The target is large ribosomal subunit protein uL23.

Target sequence: MSWDVIKHPHVTEKAMNDMDFQNKLQFAVDDRASKGEVADAVEEQYDVTVEQVNTQNTMDGEKKAVVRLSEDDDAQEVASRIGVF

Starting antibody Fv, numbered sequentially along each chain: VH: EVQLVESGGGLVQPGGSLRLSCAASGFNFKRSRMNWVRQAPGKGLEWVGEIKSKNKGGTTHYAESVKGRFTISRDDSKNSLYLQMNSLKTEDTAVYYCARLHGFGVDGDDGNPGKAPWGQGTTVTVSS VL: DIVMTQTPLSLSVTPGQPASISCKSSQSLVNRFGVTYLNWVLQKPGQSPQRLIYEASNLDSGVPDRFSGSGSGTDFTLKISRVEAEDVGVYYCMQILELTTFGQGTKLEIK

A model of the two together, with the target as the first chain:
């Protein structure tokens, strides 16, 4: 595909709570991306297993994805590898 | 189509060995934790063991009843799961299923955990 | 190992009537992140098992909405609001939190 699915991680207070307490990561994603395409991109880029994806459009026209990782993956560890912390 | 197909079942004498195979298609096998589950005639389901994906160390775990006798392996290049059964006992007689019990991965556009397919099963009979 | 206990082990139901199956675990099936690792599986006569419900209450694709799952922690219930002939088979609860264990199964029959 001619566009990147994942634009950047979100580092808001809610994103940090999701990571700490729900094993979730949040990303800004391309508005054309399906939930399946988000899952595939996250799995390939960070070498994890994604169990669930939820998306929503934000007020600034950006698409936000909330991605739950499998119990074999730790969102805090992944965030450390991608330089969020 | 998400599919699992077992093969390699048969009749074997106590103390013998048998190797089961499971061909997977339609899902991301290399990132999936895979399982063997068996069902003795007229009985319920019994978990045999699991193998994690290689990026999670490829770690195996076994039910106590088969530990030391059975070995689970995988070949991600062939999308295949294997069960090597050694020192077989009559109580190992069962239909053997391969299964993805953890619906890891998102298979479609709804964002929910993926399918948990079971194969059709292959029959192992351990009898003198 | 986490012990899964189903009741009843056998259930005979008049078509169109509700059915309810209980499953209890020896310890909580909720992981540290609040996900409940309890599934319900149906094995119809002569068929392989198939998953009906994941994470205690979510219906798999293609499963009729007359099926529902509820419960949390250690106590779980599968309900069929109106039993049909195609619902016959053996229902298993299973946990996938720590290794995998199955309940004994509940055989559903039409009377």
């Amino acid at each position: 595909m001619s566009w990147d699915v994942i634009k950047h991680p979100h580092v808001t207070e809610k994103a940090m709570n999701d990571m700490d307490f729900q094993n979730k990561l949040q990303f800004a994603v391309d508005d054309r991306a399906s939930k399946g395409e988000v899952a595939d991109a996250v799995e390939e880029q960070y070498d994890v297993t994604v169990e669930q994806v939820n998306t929503q459009n934000t007020m600034d026209g950006e698409k936000k994805a909330v991605v739950r990782l499998s119990e074999d993956d730790d969102a805090q560890e992944v965030a450390s590898r991608i330089g969020v912390f | 189509e998400v599919q699992l197909v077992e093969s390699g079942g048969g009749l074997v004498q106590p103390g013998g060995s048998l190797r089961l195979s499971c061909a997977a298609s339609g899902f991301n096998f290399k990132r999936s934790r895979m399982n063997w589950v068996r069902q003795a005639p007229g009985k319920g389901l019994e978990w045999v063991g699991e193998i994690k994906s290689k990026n999670k160390g490829g770690t195996t775990h076994y039910a106590e009843s088969v530990k030391g006798r059975f070995t689970i392996s995988r070949d991600d290049s062939k999308n295949s799961l294997y069960l090597q059964m050694n020192s077989l006992k009559t109580e190992d007689t069962a239909v053997y299923y391969c299964a993805r019990l953890h619906g890891f991965g998102v298979d479609g556009d709804d964002g929910n955990p993926g399918k948990a397919p079971w194969g059709q099963g292959t029959t192992v009979t351990v009898s003198s | 190992d986490i012990v899964m206990t189903q009741t009843p082990l056998s259930l005979s139901v008049t078509p169109g009537q509700p059915a309810s199956i209980s499953c209890k675990s020896s310890q909580s099936l909720v992981n540290r992140f609040g996900v409940t690792y309890l599934n319900w599986v149906l094995q119809k006569p002569g068929q392989s098992p198939q998953r009906l419900i994941y994470e205690a209450s979510n219906l798999d694709s293609g499963v009729p909405d007359r099926f529902s799952g509820s419960g949390s922690g250690t106590d779980f219930t599968l309900k069929i609001s109106r039993v049909e002939a195609e619902d016959v088979g053996v229902y298993y609860c299973m946990q996938i939190l720590e290794l995998t264990t199955f309940g004994q199964g509940t055989k559903l029959e039409i009377k």

All structures are modelled, and every effect on binding is a prediction rather than a measurement.

## Round 1

The heavy-chain substitutions are K to R at position 30 (CDR-H1) and F to G at position 104 (CDR-H3). The old residues graze target E44 and E51, respectively. What follows is a predicted enhancement of binding, and this variant becomes the template, the best design so far.

R30 forms a salt bridge with target E44, while G104 skims target T49. Arginine's reach may suit the acidic helix, although the two effects cannot be separated.

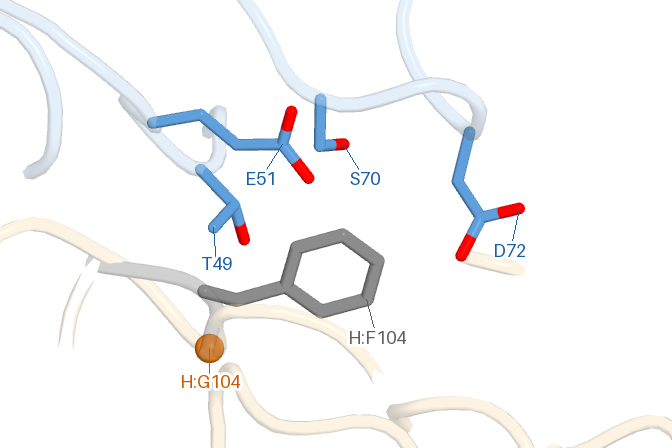
Heavy-chain F to G at position 104 near target T49 and E51, with the old residue gray, the new orange and the target's blue. Throughout, dashed lines are the polar contacts of just the one model drawn; the discussion ignores those that don't recur across predictions.

## Round 2

Heavy-chain K to G at position 56 (CDR-H2) accompanies D to S at position 110 (CDR-H3). K56 lies against target D72 and pairs with D73; D110 grazes target K35. The predicted change in binding is a decrease, and the template stands.

G56 only brushes target D72, and S110 has no stable partner. Losing a salt bridge to this acidic loop probably contributes.

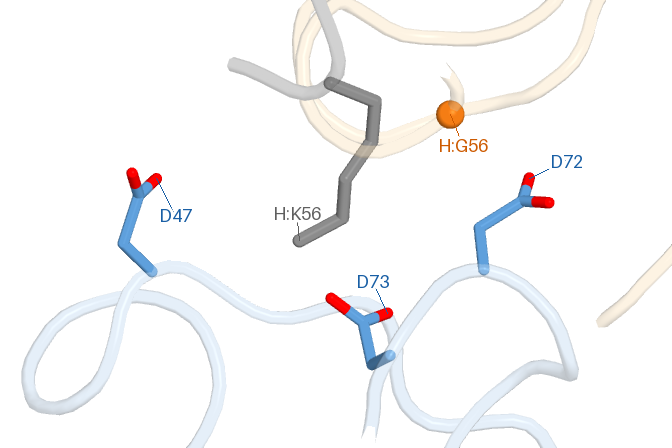
Heavy-chain K to G at position 56, with target D72 and D73.

## Round 3

Under evaluation are heavy-chain K to H at position 56 and G to S at position 105 (CDR-H3). K56 engages target D72 and D73; G105 skims target E43, T49 and V50. The result is a tighter predicted binder and the new template.

H56 rests against both aspartates and hydrogen-bonds to target D73, while S105 bonds to target E43. These bonds may together outweigh the lost lysine salt bridge.

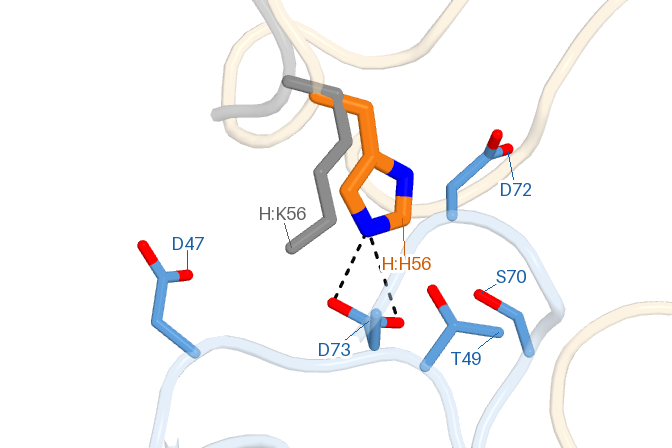
Heavy-chain K to H at position 56, with target D72 and D73.

## Round 4

Heavy-chain N to L at position 28 (CDR-H1) joins light-chain F to M at position 33 (CDR-L1). N28 grazes target E43; F33 covers target F21, Q22 and N23. Predicted binding drops sharply, and neither is kept.

L28 remains peripheral, M33 misses target F21, and heavy-chain R31 loses its salt bridge to target E44. An aromatic ring may fit the target loop better than flexible methionine.

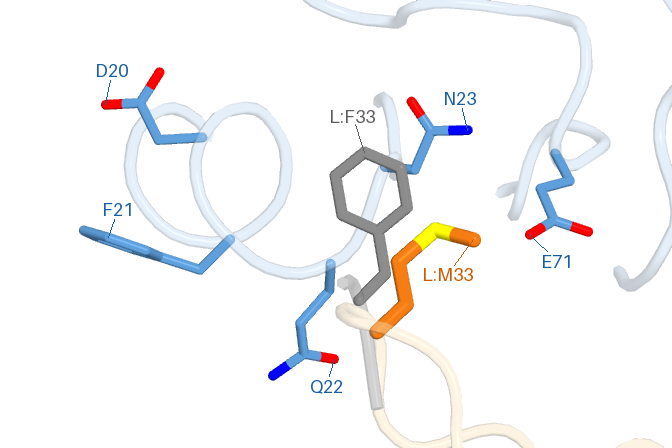
Light-chain F to M at position 33, with target F21, Q22 and N23.

## Round 5

The heavy chain takes H to K at position 56 and G to N at position 104. H56 bonds to target D73; G104 skims target T49 through E51. The pair is a large predicted setback and is discarded.

K56 regains its salt bridge and N104 presses on target E51, but the pose shifts and backbone bonds to target V50 and V53 disappear. Asparagine may displace CDR-H3.

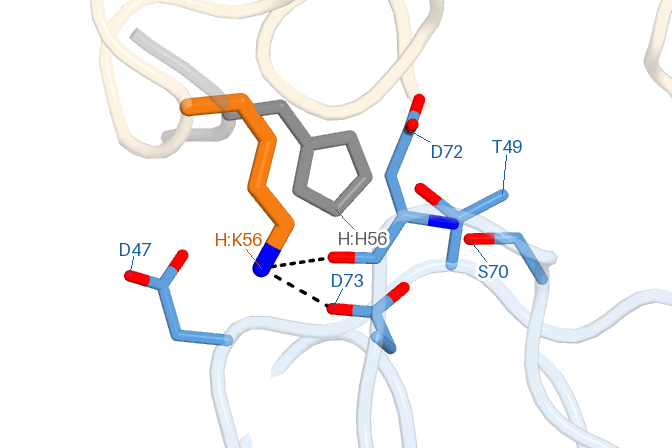
Heavy-chain H to K at position 56, with target D72 and D73.

## Round 6

Heavy-chain G to L at position 111 (CDR-H3) accompanies light-chain L to D at position 97 (CDR-L3). G111 shares a backbone hydrogen bond with target V53; L97 has no stable contact. The variant is predicted to be neither tighter nor looser, so the template stays.

L111 disengages, other CDR-H3 bonds break, and D97 approaches the like-charged target E71. New hydrogen bonds elsewhere, to target E43 and E51, may compensate.

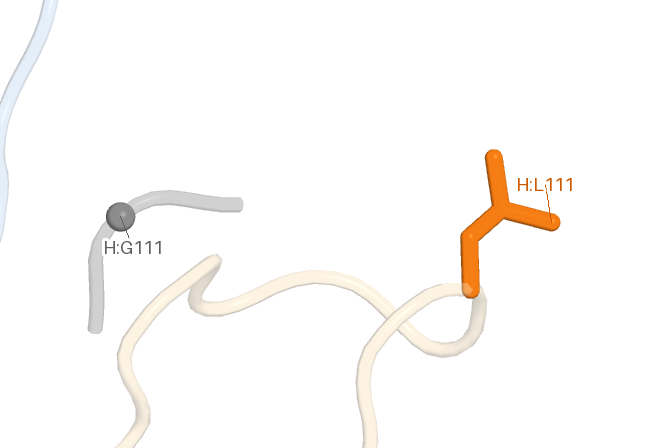
Heavy-chain G to L at position 111, with the old binder overlaid on the new pose.

## Round 7

Light-chain CDR-L1 receives N to H at position 31 and V to Y at position 35. N31 grazes target E71; V35 rests on target R68. Enhanced binding follows in the model, and both substitutions enter the template.

H31 makes no lasting contact, whereas Y35 spans target R68 and Q22 and hydrogen-bonds to the latter's backbone. Tyrosine's reach and hydroxyl offer a plausible explanation, though it is not tested alone.

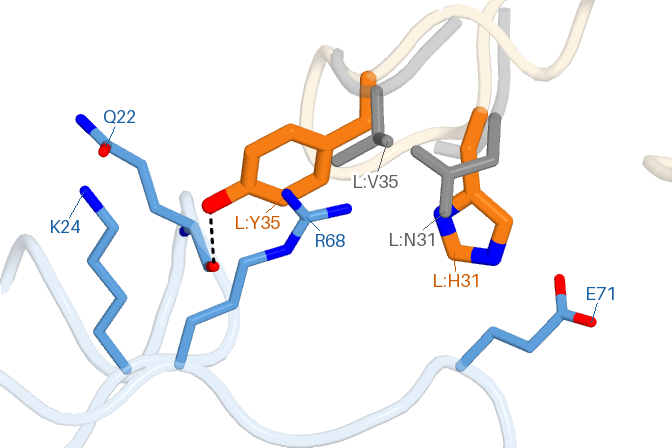
Light-chain V to Y at position 35 and N to H at position 31, with target Q22, R68 and E71.

## Round 8

The heavy-chain substitutions are H to R at position 56 and P to N at position 113 (CDR-H3). H56 engages target D72 and D73; P113 rests on target E51. The computed change is a large decrease in binding, and neither is retained.

R56 engages both aspartates, but N113 disengages and heavy-chain V106 releases target V50. Proline's rigidity may help shape CDR-H3.

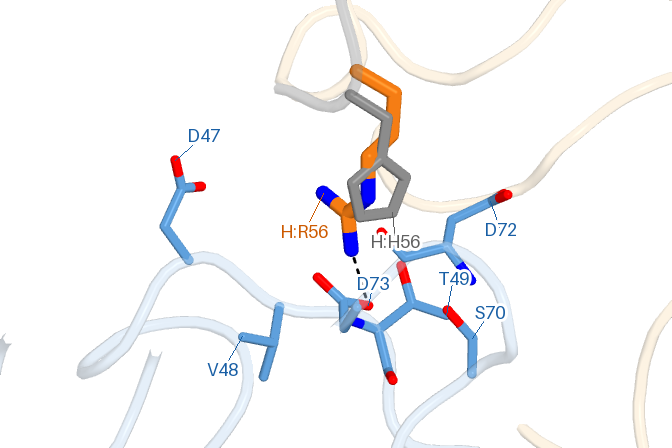
Heavy-chain H to R at position 56, with target D72 and D73.

## Round 9

This round evaluates heavy-chain R to K at position 30 and V to D at position 106 (CDR-H3). R30 pairs with target E44; V106 nestles among target A39, V50, E51 and Q52. The result is a far looser predicted binder than the template, which stands.

K30 keeps the salt bridge, but D106 loses contact and the pose shifts. A carboxylate probably suits this partly nonpolar, partly acidic patch poorly.

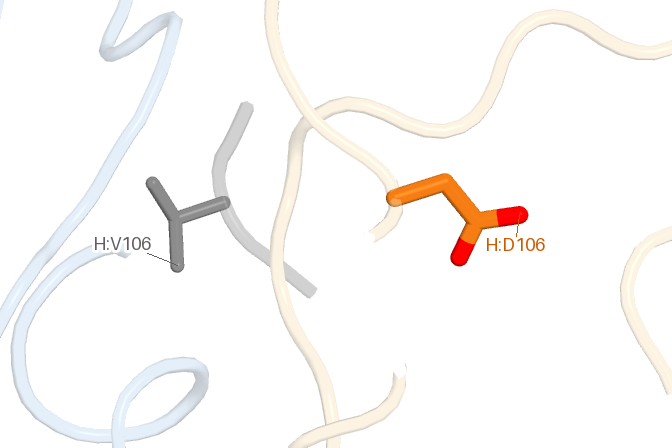
Heavy-chain V to D at position 106, with the old binder overlaid on the new pose.

## Round 10

Heavy-chain G to Y at position 104 joins P to A at position 113. G104 skims target T49 through E51, and P113 rests on that glutamate. Modelled binding falls steeply, leaving the template unchanged.

Y104 now lies against target E51, A113 disengages, and bonds to target E43 and V50 vanish. Added bulk, lost rigidity or both may distort CDR-H3.

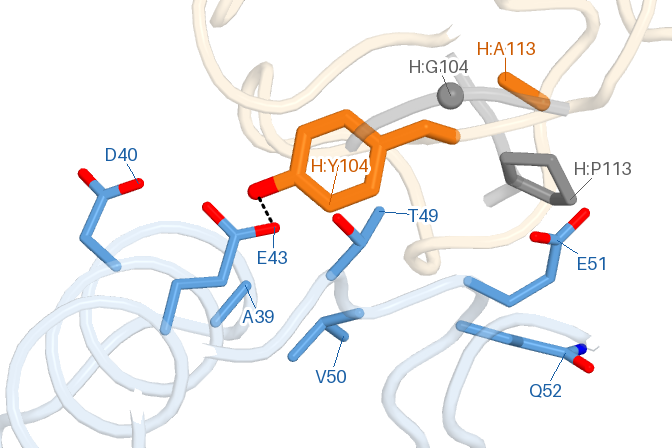
Heavy-chain G to Y at position 104 and P to A at position 113, with target E43, V50 and E51.

## Round 11

Heavy-chain R to L at position 31 (CDR-H1) accompanies light-chain E to R at position 55 (CDR-L2). R31 forms salt bridges with target E44 and D47, and E55 with target R68. The pair is a major setback for predicted binding and is dropped.

The model cannot place this binder reliably. Removing both sets of complementary charges is a likely cause.

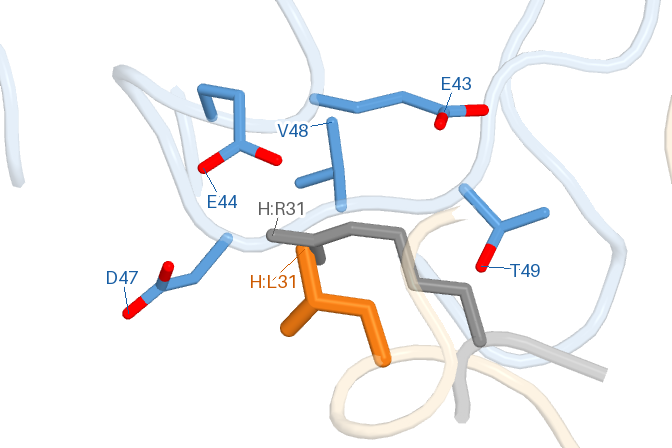
Heavy-chain R to L at position 31, with target E43, E44 and D47.

## Round 12

Heavy-chain CDR-H3 takes G to H at position 104 and N to L at position 112. Both old residues only brush the target around E51. Binding is expected to be neither tighter nor looser, and the template remains.

Both replacements stay equally peripheral. Position 104 apparently tolerates a larger residue when the loop keeps its backbone bonds to the target.

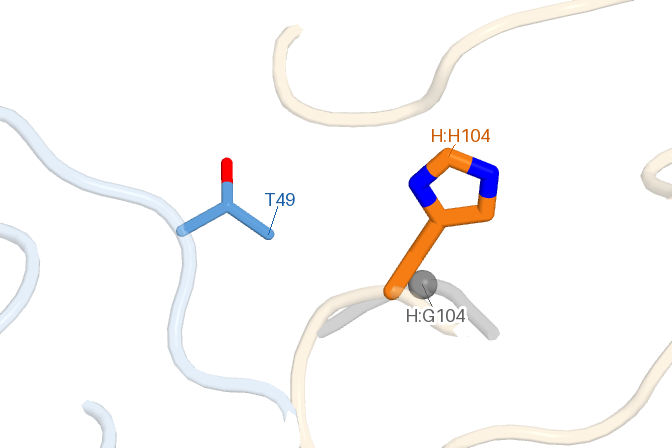
Heavy-chain G to H at position 104, with target T49.

## Round 13

The heavy chain is changed by R to K at position 30 and D to Y at position 109 (CDR-H3). R30 pairs with target E44; D109 hydrogen-bonds to target S34. A predicted impairment follows, and neither is kept.

K30 now only grazes target E44, Y109 finds no partner, and heavy-chain V106 releases target V50. Tyrosine may be too bulky to replace aspartate's short polar contact.

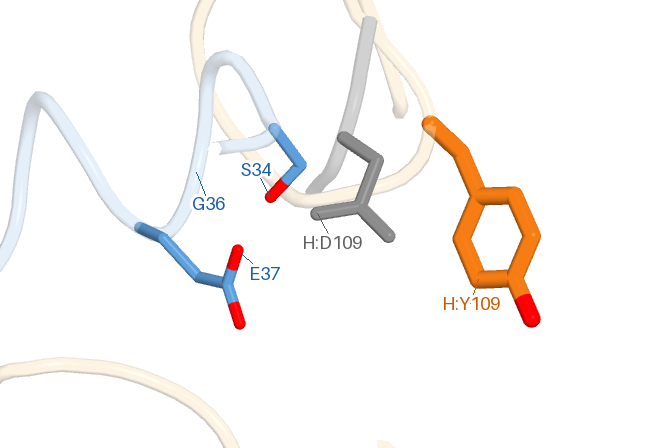
Heavy-chain D to Y at position 109, with target S34, G36 and E37.

## Round 14

Heavy-chain S to Y at position 105 joins P to Y at position 113. S105 bonds to target E43; P113 rests on target E51. Computed binding shows a decrease, so the template holds.

Y105 contacts target E51, Q52 and R68, while Y113 covers target G36, A39 and V50. The rings appear to rearrange CDR-H3 at the expense of existing contacts, including heavy-chain V106 against target A39.

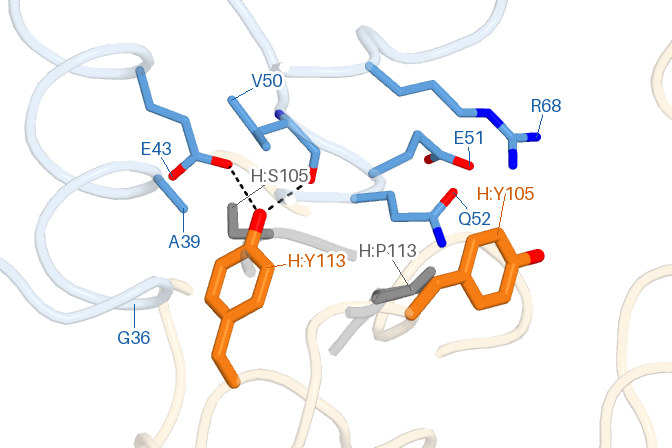
Heavy-chain S to Y at position 105 and P to Y at position 113 near target A39 and E51, with the old binder overlaid on the new pose.

## Round 15

Next evaluated are heavy-chain H to K at position 56 and H to K at position 102 (CDR-H3). The histidines hydrogen-bond to target D73 and E71, respectively. The variant is predicted to bind as tightly as the template, which is retained.

Each lysine forms a salt bridge with the same partner. The cost of desolvating these charges may cancel their added attraction.

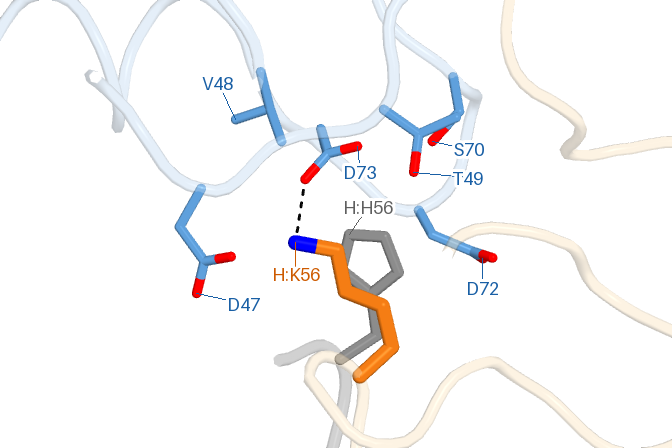
Heavy-chain H to K at position 56, with target D72 and D73.

## Round 16

Heavy-chain N to G at position 55 (CDR-H2) accompanies D to S at position 109. N55 bonds to the backbone of target D47, and D109 to target S34. Predicted binding drops greatly, and both are set aside.

G55 loses contact and S109 merely brushes target G36. The shorter residues probably cannot reach the former partners.

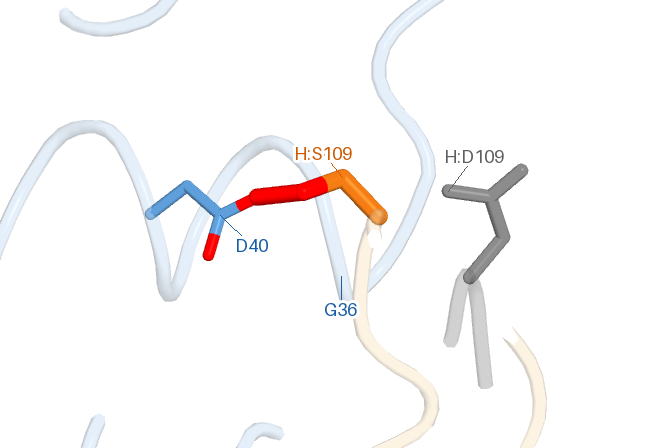
Heavy-chain D to S at position 109 near target G36 and D40, with the old binder overlaid on the new pose.

## Round 17

Heavy-chain D to W at position 110 joins light-chain Y to D at position 35. D110 grazes target K35 and V53; Y35 spans target Q22 and R68. The pair is a severe predicted setback and is not adopted.

No reliable pose emerges, so contacts cannot explain the result. Lost tyrosine packing or added tryptophan bulk could contribute.

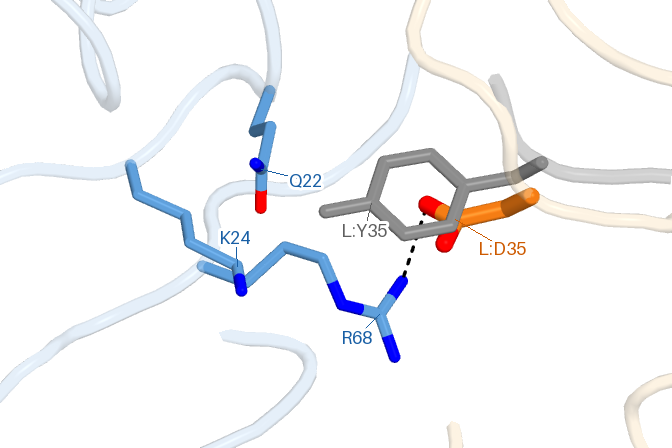
Light-chain Y to D at position 35, with target Q22, K24 and R68.

## What the predictions favor

The best design is the round 7 template, predicted to bind far better than the start. It carries heavy-chain R30, H56, G104 and S105 with light-chain H31 and Y35.

Final sequence: VH: EVQLVESGGGLVQPGGSLRLSCAASGFNFRRSRMNWVRQAPGKGLEWVGEIKSKNHGGTTHYAESVKGRFTISRDDSKNSLYLQMNSLKTEDTAVYYCARLHGGSVDGDDGNPGKAPWGQGTTVTVSS VL: DIVMTQTPLSLSVTPGQPASISCKSSQSLVHRFGYTYLNWVLQKPGQSPQRLIYEASNLDSGVPDRFSGSGSGTDFTLKISRVEAEDVGVYYCMQILELTTFGQGTKLEIK

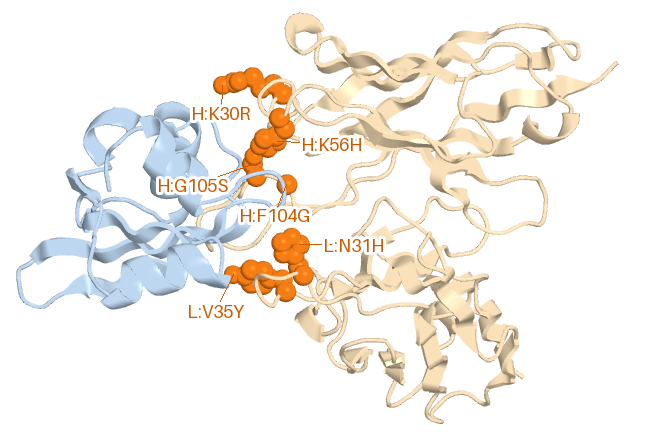
The final complex, with the target pale blue, the binder pale orange and substituted side chains as orange spheres.

Against this largely acidic surface, the predictions favor basic residues and hydrogen-bond donors, although paired substitutions leave individual roles inferred. Heavy-chain R30 and R31 serve the target's E44 and D47 patch, while heavy-chain R33, K52, H56 and H102 meet target E71 through D73. Short polar side chains suit heavy-chain positions 55, 105 and 109. Along target V50 through V53, the preferred heavy chain has nonpolar V106, rigid P113 and an unobtrusive residue at 104. The light chain is best served by aromatics at 33 and 35 near target Q22, and an acid at 55 facing target R68.

The predictions argue against removing complementary charges, trimming polar contacts to glycine, placing aspartate at heavy-chain 106, or replacing heavy-chain P113. Extra contacts from bulky residues offer no assured gain when they rearrange CDR-H3.